Side-chain swaps in an antibody Fv against a Levybacteria plasmid stabilization protein

The surface covered by the binder was a patch of beta strands, bordered by a short helix and loops, where aromatic and aliphatic side chains lay among charged ones. It belonged to a plasmid stabilization protein from Candidatus Levybacteria. All structures and binding effects here were computed, and none was measured.

Target sequence: MHKLLYHPSVLKKLKRIHQNDRKRILNKLELLSKNPKDTNLDIKHLVNTKNSFRLRTGDIRAIFEIDNTQKIIYIWNIDYRGSIY

Starting Fv: VH: QVQLVESGGGLIQPGGSLRLSCAASGFTFDDSFLSWVRQAPGKGLEWVSVIYIDDYTSYADSVKGRFTISRDNSKNTLYLQMNSLRAEDTAVYYCARRGFSPSTIEYWGQGTLVTVSS VL: QSALTQPPSASGSPGQSVTISCTGTSSDVEYLFGLSWYQQHPGKAPKLMIYEVSYRPSGVPDRFSGSKSGNTASLTVSGLQAEDEADYYCSSFNFKKAKLVFGGGTKLTVL

In silico complex, binder last:
């Protein structure tokens, strides 16, 4: 089980999104922490990075980085599709 | 080509104020993580402040409460408002932008010198 | 903010290898998250040499390499050349506080 660390800006954004969307992304992040290789999660690796990934659920994307040695997942950003980059 | 050009440095007495500017080009300004890093003469690098895409800000303890980072997206300009200046704030101030990795700085300006002296 | 500890100096002769260490001394930099290395020549802005412990940006020669063991990261410069004479800084990112931390710097001299 990986520890989730949230960038402070993500905590701020989570307060601003709709409650149903917040619940959905938080549930997916919990599943991610239990099994980062869960094939039922919509995860893509980010090109030109060692351990950075994008999790998608509905219109929301989360950008995260994994340290598998320390079992830590760093949640860098969330936003609605198309606006994270 | 990413370009960062700092201005606004100069000589100021202790207790004074200065506002640094950083004119940016070659990237989408309002999608960027932007920072100030300073270096006292003959000394090492010291991170000062960061502003994020959503305008979240963070400061080094040494400047918190005295310095304010901000940006004007319509002018593609990053600012550092420095108040209550002290001799230990004497440094070259670099404008900086993250690269592909959000935890690092890939793009640096050439710096502007701030000297705080009587 | 916690410090990253570097030796104040290092040296080597042309063609040799030199290793510069960077050790995290507190929980604020415990995993050395985002560990990076910067090179700075006198009067110039720093240049990113290594990020994410061991990854080289485009244009950085492969004689620059990085590694980590526990709370200590290392920058190794092999095939030492005169232009490698510079100051070298490590950095780590305190994720929960959104603060970047630099080491004190190491002056590398080519003998």
């Amino acid at each position: 089980m990986h520890k989730l660390l949230y960038h402070p800006s993500v905590l701020k954004k989570l307060k601003r999104i709709h409650q149903n969307d917040r619940k959905r992304i938080l549930n997916k992040l919990e599943l991610l922490s239990k099994n980062p290789k869960d094939t039922n999660l919509d995860i893509k690796h980010l090109v030109n990075t060692k351990n950075s990934f994008r999790l998608r659920t509905g219109d929301i994307r989360a950008i995260f980085e994994i340290d598998n040695t320390q079992k830590i997942i760093y949640i860098w950003n969330i936003d609605y599709r198309g606006s994270i980059y | 080509q990413v370009q960062l050009v700092e201005s606004g440095g100069g000589l100021i007495q202790p207790g004074g104020s200065l506002r640094l500017s950083c004119a940016a080009s070659g990237f989408t300004f309002d999608d960027s993580f932007l920072s100030w890093v300073r270096q006292a003469p003959g000394k090492g690098l010291e991170w000062v402040s960061v502003i994020y895409i959503d305008d979240y800000t963070s400061y080094a303890d040494s400047v918190k409460g005295r310095f304010t980072i901000s940006r004007d997206n319509s002018k593609n300009t990053l600012y550092l408002q420095m108040n209550s200046l002290r001799a230990e704030d004497t440094a070259v101030y670099y404008c900086a932008r993250r690269g592909f990795s959000p935890s690092t700085i890939e793009y640096w300006g050439q710096g502007t010198l701030v000297t705080v002296s009587s | 903010q916690s410090a990253l500890t570097q030796p104040p100096s290092a040296s080597g002769s042309p063609g040799q290898s030199v290793t510069i260490s960077c050790t995290g001394t507190s929980s604020d930099v415990e995993y050395l998250f985002g560990l990076s290395w910067y090179q700075q020549h006198p009067g110039k802005a720093p240049k990113l040499m290594i990020y994410e412990v061991s990854y080289r940006p485009s244009g950085v020669p492969d004689r620059f390499s990085g590694s980590k063991s526990g709370n200590t990261a290392s920058l190794t410069v092999s095939g030492l050349q005169a232009e490698d004479e510079a100051d070298y800084y490590c950095s780590s990112f305190n994720f929960k506080k959104a603060k970047l931390v630099f080491g004190g710097g190491t002056k590398l001299t080519v003998l």

Residues were numbered sequentially along each chain, without an antibody numbering scheme. Each mutant was compared with the reference, the best design up to that point, beginning with the starting Fv.

For the mutant with histidine in place of light-chain Phe95, predicted affinity declined. From CDR-L3, the phenylalanine had packed against target Leu5, Tyr6, His7, Tyr74, Ile75 and Trp76. The mutant could not be placed reliably, so its contacts were unknown, but a smaller, polar ring probably suited this largely hydrophobic patch less well.

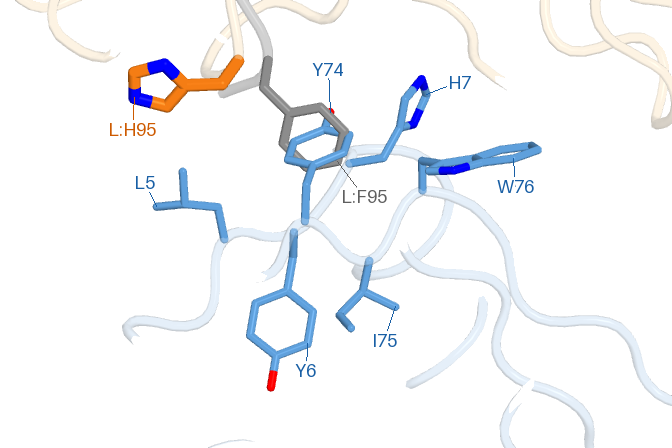
Histidine in place of light-chain Phe95 near target Leu5, His7, Tyr74 and Trp76, with the old side chain gray, the new one orange and target residues blue. Dashes in these pictures mark polar contacts in a single prediction; the text counts only contacts that most of the models share.

With phenylalanine in place of heavy-chain Tyr52, modelled affinity fell. This CDR-H2 tyrosine had both rested against target His7 and hydrogen-bonded to it. The new pose was uncertain, but the swap removed only the hydroxyl, which suggested that the hydrogen bond mattered.

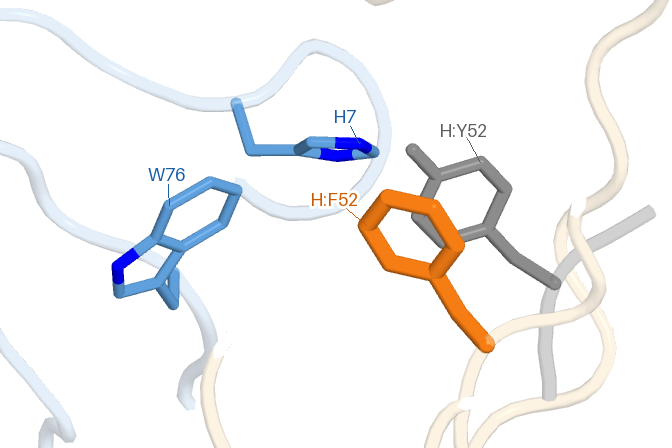
Phenylalanine in place of heavy-chain Tyr52, with target His7 and Trp76.

Introducing asparagine in place of heavy-chain Asp54 lowered predicted binding. The aspartate, also in CDR-H2, had lain against target Lys13. No dependable pose emerged, though losing a negative charge beside a lysine was a plausible cause.

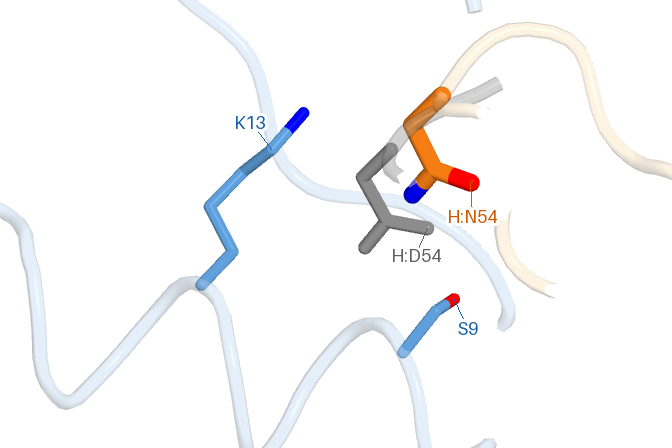
Asparagine in place of heavy-chain Asp54, with target Ser9 and Lys13.

Tyrosine in place of light-chain Phe95 was unfavorable for computed binding. The ring that had met target Leu5, Tyr74 and Trp76 remained, yet the complex became uncertain. The patch may have offered neither room nor a partner for the added hydroxyl.

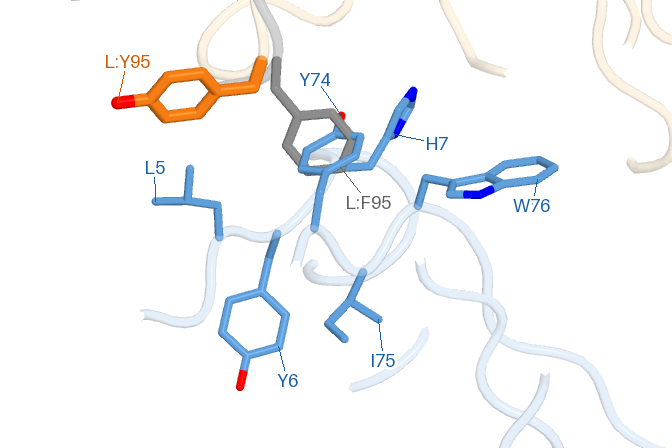
Tyrosine in place of light-chain Phe95, with target Leu5, His7, Tyr74 and Trp76.

For the mutant with glutamate in place of light-chain Phe95, predicted affinity declined sharply, and no convincing pose was found. The swap presumably gave up the ring's packing while bringing a charge, which is costly to bury, to the same hydrophobic patch.

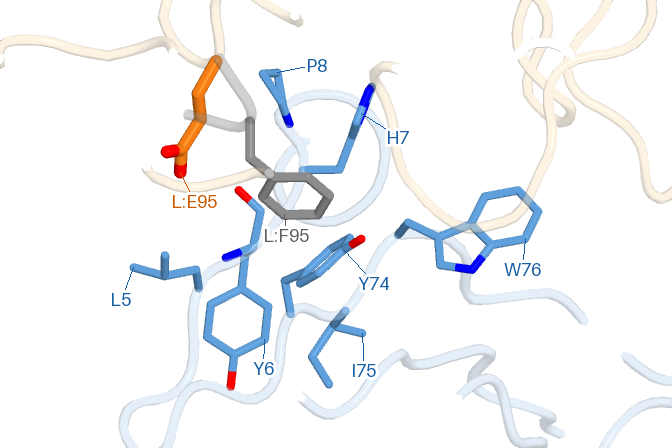
Glutamate in place of light-chain Phe95, with target Leu5, His7, Pro8, Tyr74 and Trp76.

With tryptophan in place of light-chain Tyr31, modelled affinity fell steeply. The CDR-L1 tyrosine had leaned on target Gln70 and Ile72. The bulkier indole may not have fitted, but without a trustworthy pose the size of the drop went unexplained.

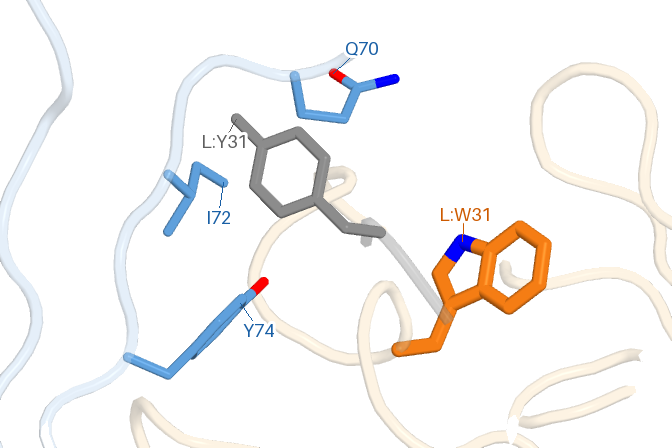
Tryptophan in place of light-chain Tyr31, laid onto the earlier design's pose, with target Gln70, Ile72 and Tyr74.

Introducing aspartate in place of light-chain Phe95 greatly lowered predicted binding and left the binder's position unresolved. Short and charged, aspartate was unlikely to replace the ring's contacts with the target strands, and the result echoed that of glutamate.

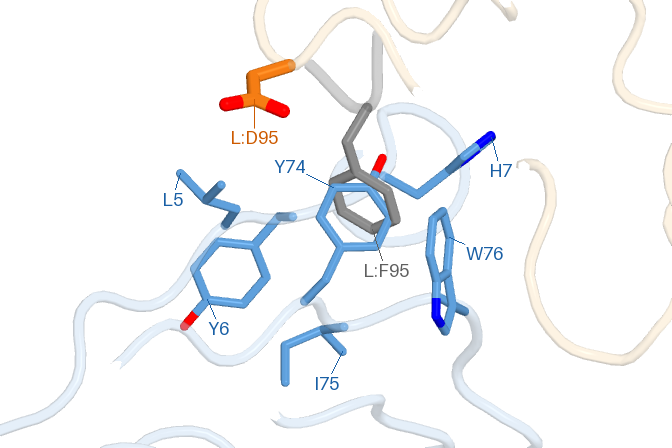
Aspartate in place of light-chain Phe95, with target Leu5, Tyr6, Tyr74 and Trp76.

Histidine in place of heavy-chain Tyr56 was unfavorable for computed binding. The CDR-H2 tyrosine had covered target Pro8 and Ser9 at the start of the helix. Aromatic faces pack well on proline, and the smaller imidazole perhaps covered it poorly, though the mutant's pose was unreliable.

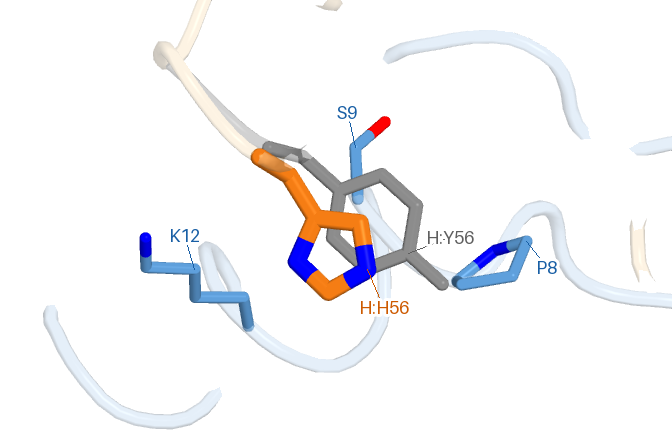
Histidine in place of heavy-chain Tyr56, laid onto the earlier design's pose, with target Pro8, Ser9 and Lys12.

For the mutant with leucine in place of light-chain Phe95, predicted affinity declined markedly, again without a settled pose. Hydrophobicity alone was apparently not enough. Histidine and tyrosine had cost less than leucine or either acid, suggesting that the patch around target Tyr74 and Trp76 favored a flat ring, ideally a nonpolar one.

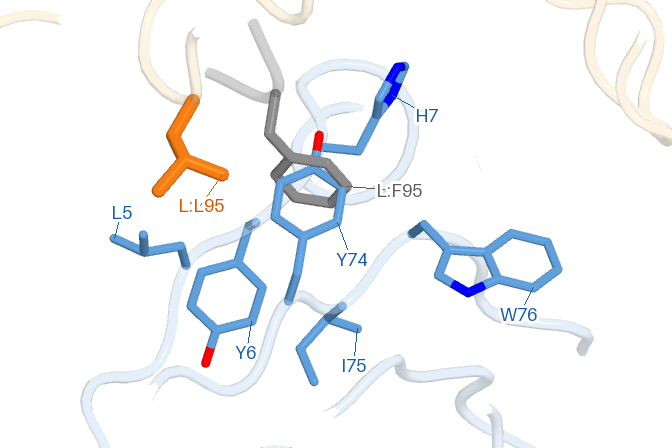
Leucine in place of light-chain Phe95, with target Leu5, His7, Tyr74 and Trp76.

With asparagine in place of light-chain Ala98, modelled affinity fell. The CDR-L3 alanine had tucked against target His7 and Pro8. A larger, polar group may have crowded that spot, although the complex was too uncertain to show it.

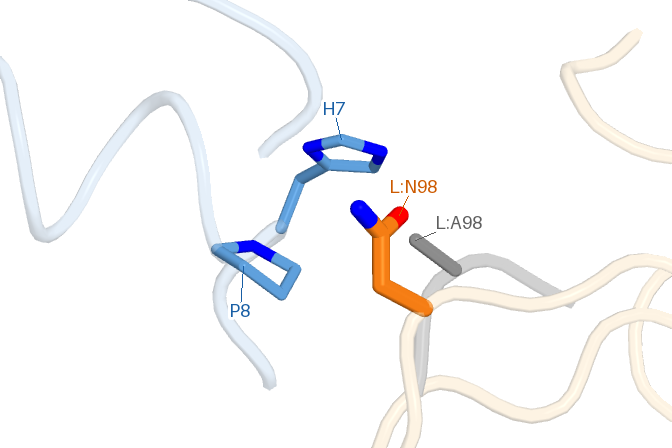
Asparagine in place of light-chain Ala98, with target His7 and Pro8.

Introducing glutamate in place of heavy-chain Ser103 lowered predicted binding. The CDR-H3 serine had sat against target Trp76. The mutant had no firm placement, and a long acidic side chain was probably a poor neighbor for the indole.

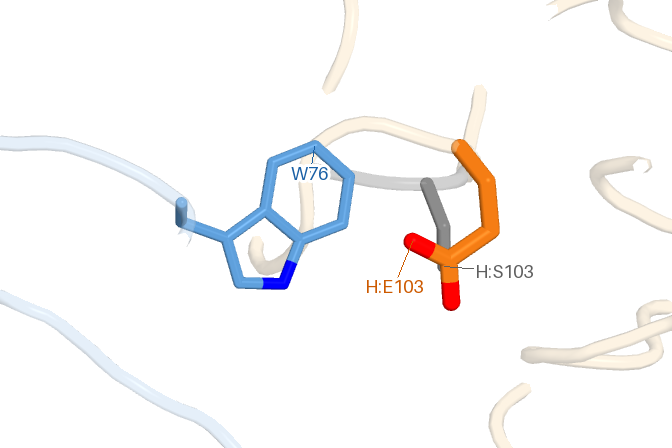
Glutamate in place of heavy-chain Ser103, laid onto the earlier design's pose, with target Trp76.

Glutamine in place of heavy-chain Tyr56 was unfavorable for computed binding, and its pose was doubtful. A flexible amide likely could not supply the broad face that tyrosine had laid over target Pro8 and Ser9.

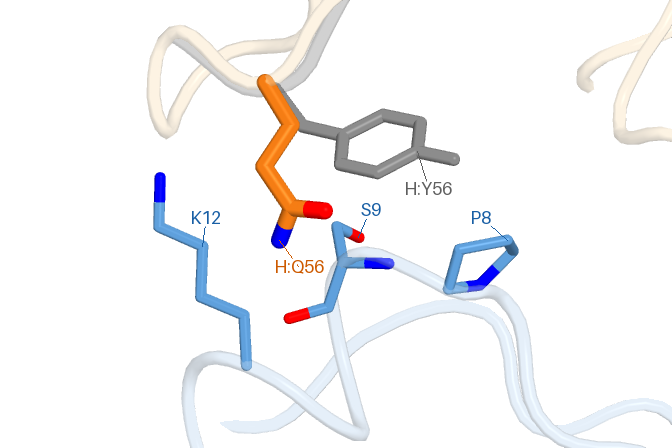
Glutamine in place of heavy-chain Tyr56, laid onto the earlier design's pose, with target Pro8, Ser9 and Lys12.

For the mutant with lysine in place of light-chain Tyr51, predicted affinity held roughly steady. This framework tyrosine had only grazed target Asn48, whereas the lysine hydrogen-bonded to that residue's backbone. Heavy-chain Ser101 also met target Trp76, and light-chain Glu52 touched target Thr49 and hydrogen-bonded to target Ser52. The added contacts brought no clear benefit, and the starting Fv remained the reference.

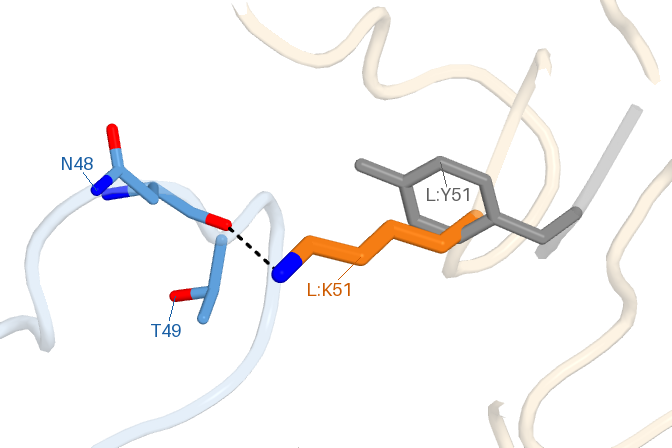
Lysine in place of light-chain Tyr51, with target Asn48 and Thr49.

With asparagine in place of heavy-chain Tyr56, modelled affinity fell, and the arrangement of the complex was unclear. Like histidine and glutamine, asparagine was smaller and more polar than tyrosine, supporting the inference that target Pro8 and Ser9 were best covered by a large ring.

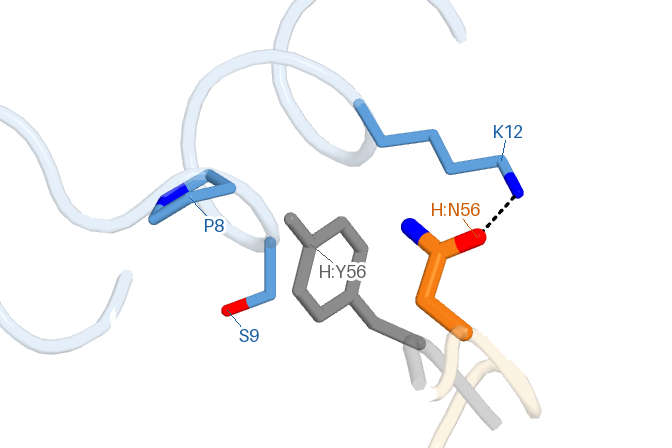
Asparagine in place of heavy-chain Tyr56, with target Pro8, Ser9 and Lys12.

Introducing leucine in place of light-chain Phe33 greatly raised predicted binding. The CDR-L1 phenylalanine had packed on target Glu65, Tyr74 and Trp76. Leucine kept the first two, left Trp76 and reached target Asn51 and Asp67. Light-chain Tyr31 traded target Ile72 for Tyr74 and hydrogen-bonded to target Glu65, while a backbone hydrogen bond linked light-chain Glu30 to target Gln70. Heavy-chain Phe100 lost contact with target Thr49. The smaller side chain may have let the loop settle better against the strands. This mutant became the reference.

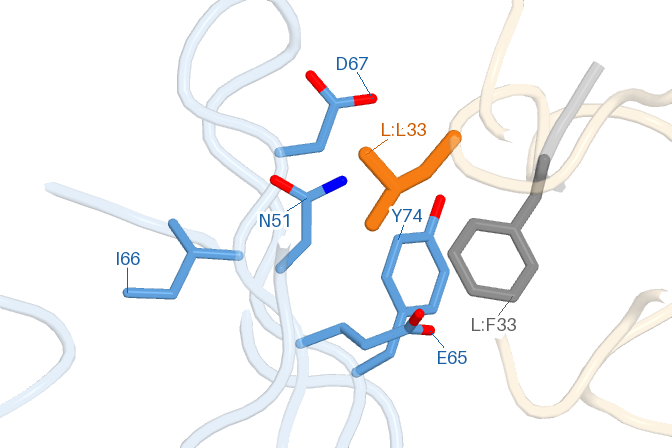
Leucine in place of light-chain Phe33, with the old binder laid onto the new pose and target Asn51, Glu65, Asp67 and Tyr74 drawn.

Lysine in place of heavy-chain Ser101 was favorable for computed binding. The CDR-H3 serine had scarcely reached target Glu65, but lysine formed a salt bridge with it and packed on target Trp76 and Tyr85. A long aliphatic stem with a positive tip plausibly suited an acid flanked by aromatic rings. Light-chain Lys96 gained contact with target Leu5, while packing was lost between heavy-chain Asp54 and target Lys13, and between light-chain Leu33 and target Asn51. The new reference carried both Leu33 and Lys101.

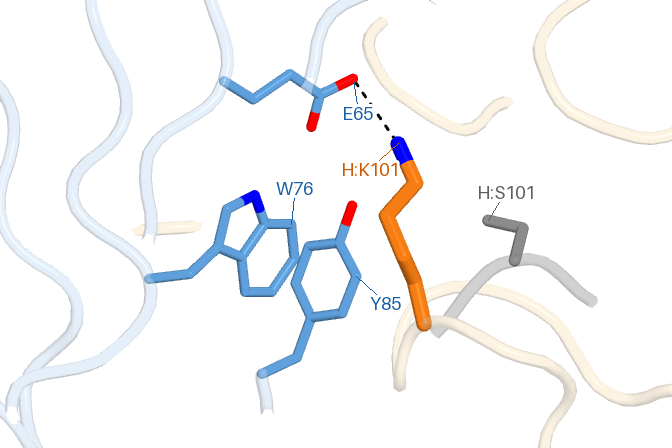
Lysine in place of heavy-chain Ser101, with the old binder laid onto the new pose and target Glu65, Trp76 and Tyr85 drawn.

For the mutant with glutamine in place of light-chain Glu30, predicted affinity declined sharply. The CDR-L1 glutamate had only brushed target Leu5 and Tyr74, and glutamine made no lasting contact. Light-chain Leu33 left target Tyr74, and light-chain Lys96 withdrew from target Leu5 and the like-charged Lys3. Heavy-chain Asp54, Tyr56 and Lys101 gained contacts with target Lys13, Pro8 and Ser52, respectively. Residue 30's own contacts did not explain so large a drop, though its charge may have helped position the light-chain loops. The swap was not kept.

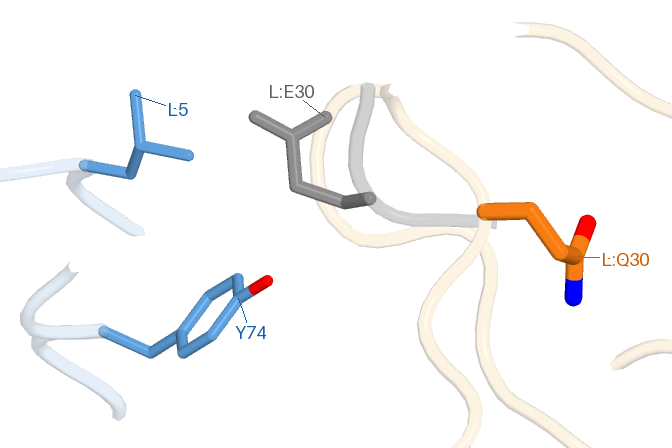
Glutamine in place of light-chain Glu30, with target Leu5 and Tyr74.

With tryptophan in place of heavy-chain Phe100, modelled affinity fell. In the reference, this CDR-H3 ring lay on target Thr49 and Tyr85. The indole instead met target Leu46, Ser52 and Ile63, and light-chain Leu33 lost target Tyr74. The larger ring seemed to find a different seat at the expense of existing packing.

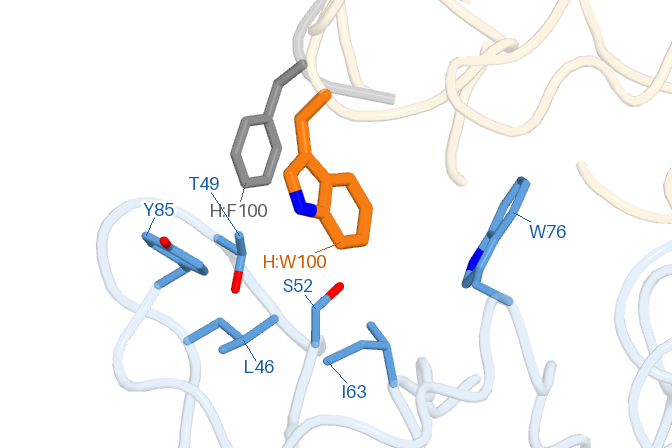
Tryptophan in place of heavy-chain Phe100, with target Leu46, Thr49, Ser52, Ile63 and Tyr85.

The best design overall therefore carried two swaps, light-chain Leu33 and heavy-chain Lys101. It was predicted to bind far better than the starting Fv, and its interface was modelled with confidence.

Final Fv: VH: QVQLVESGGGLIQPGGSLRLSCAASGFTFDDSFLSWVRQAPGKGLEWVSVIYIDDYTSYADSVKGRFTISRDNSKNTLYLQMNSLRAEDTAVYYCARRGFKPSTIEYWGQGTLVTVSS VL: QSALTQPPSASGSPGQSVTISCTGTSSDVEYLLGLSWYQQHPGKAPKLMIYEVSYRPSGVPDRFSGSKSGNTASLTVSGLQAEDEADYYCSSFNFKKAKLVFGGGTKLTVL

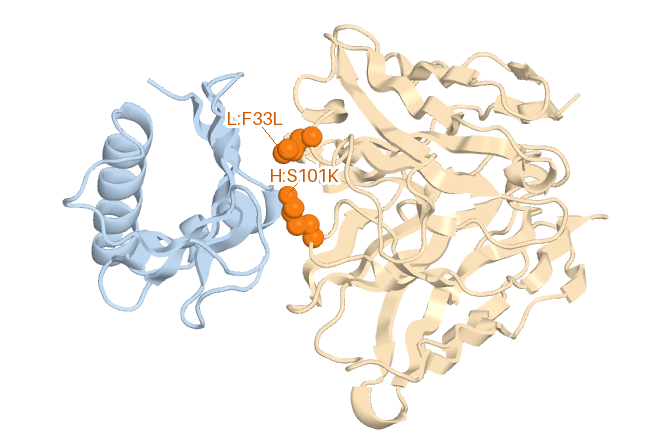
The whole final complex, with the target pale blue, the binder pale orange and the side chains that differ from the start as orange spheres.

On the target's strand face, the predictions favored phenylalanine at light-chain 95, spanning Leu5, Tyr6, His7 and Tyr74 through Trp76, with light-chain Phe93 and heavy-chain Pro102 also covering Trp76. Around target Glu65 they favored a compact leucine at light-chain 33 and a lysine at heavy-chain 101 to pair with the acid. Toward the helix they preferred a hydrogen-bonding tyrosine at heavy-chain 52 for target His7, a broad tyrosine ring at heavy-chain 56 and a small alanine at light-chain 98. They also preferred aspartate at heavy-chain 54, which formed a salt bridge with target Lys13 in the final model. The swaps to avoid, by the same predictions, were any tested replacement of light-chain Phe95, especially those without a ring, tryptophan at light-chain 31 or heavy-chain 100, glutamate at heavy-chain 103, and glutamine in place of light-chain Glu30.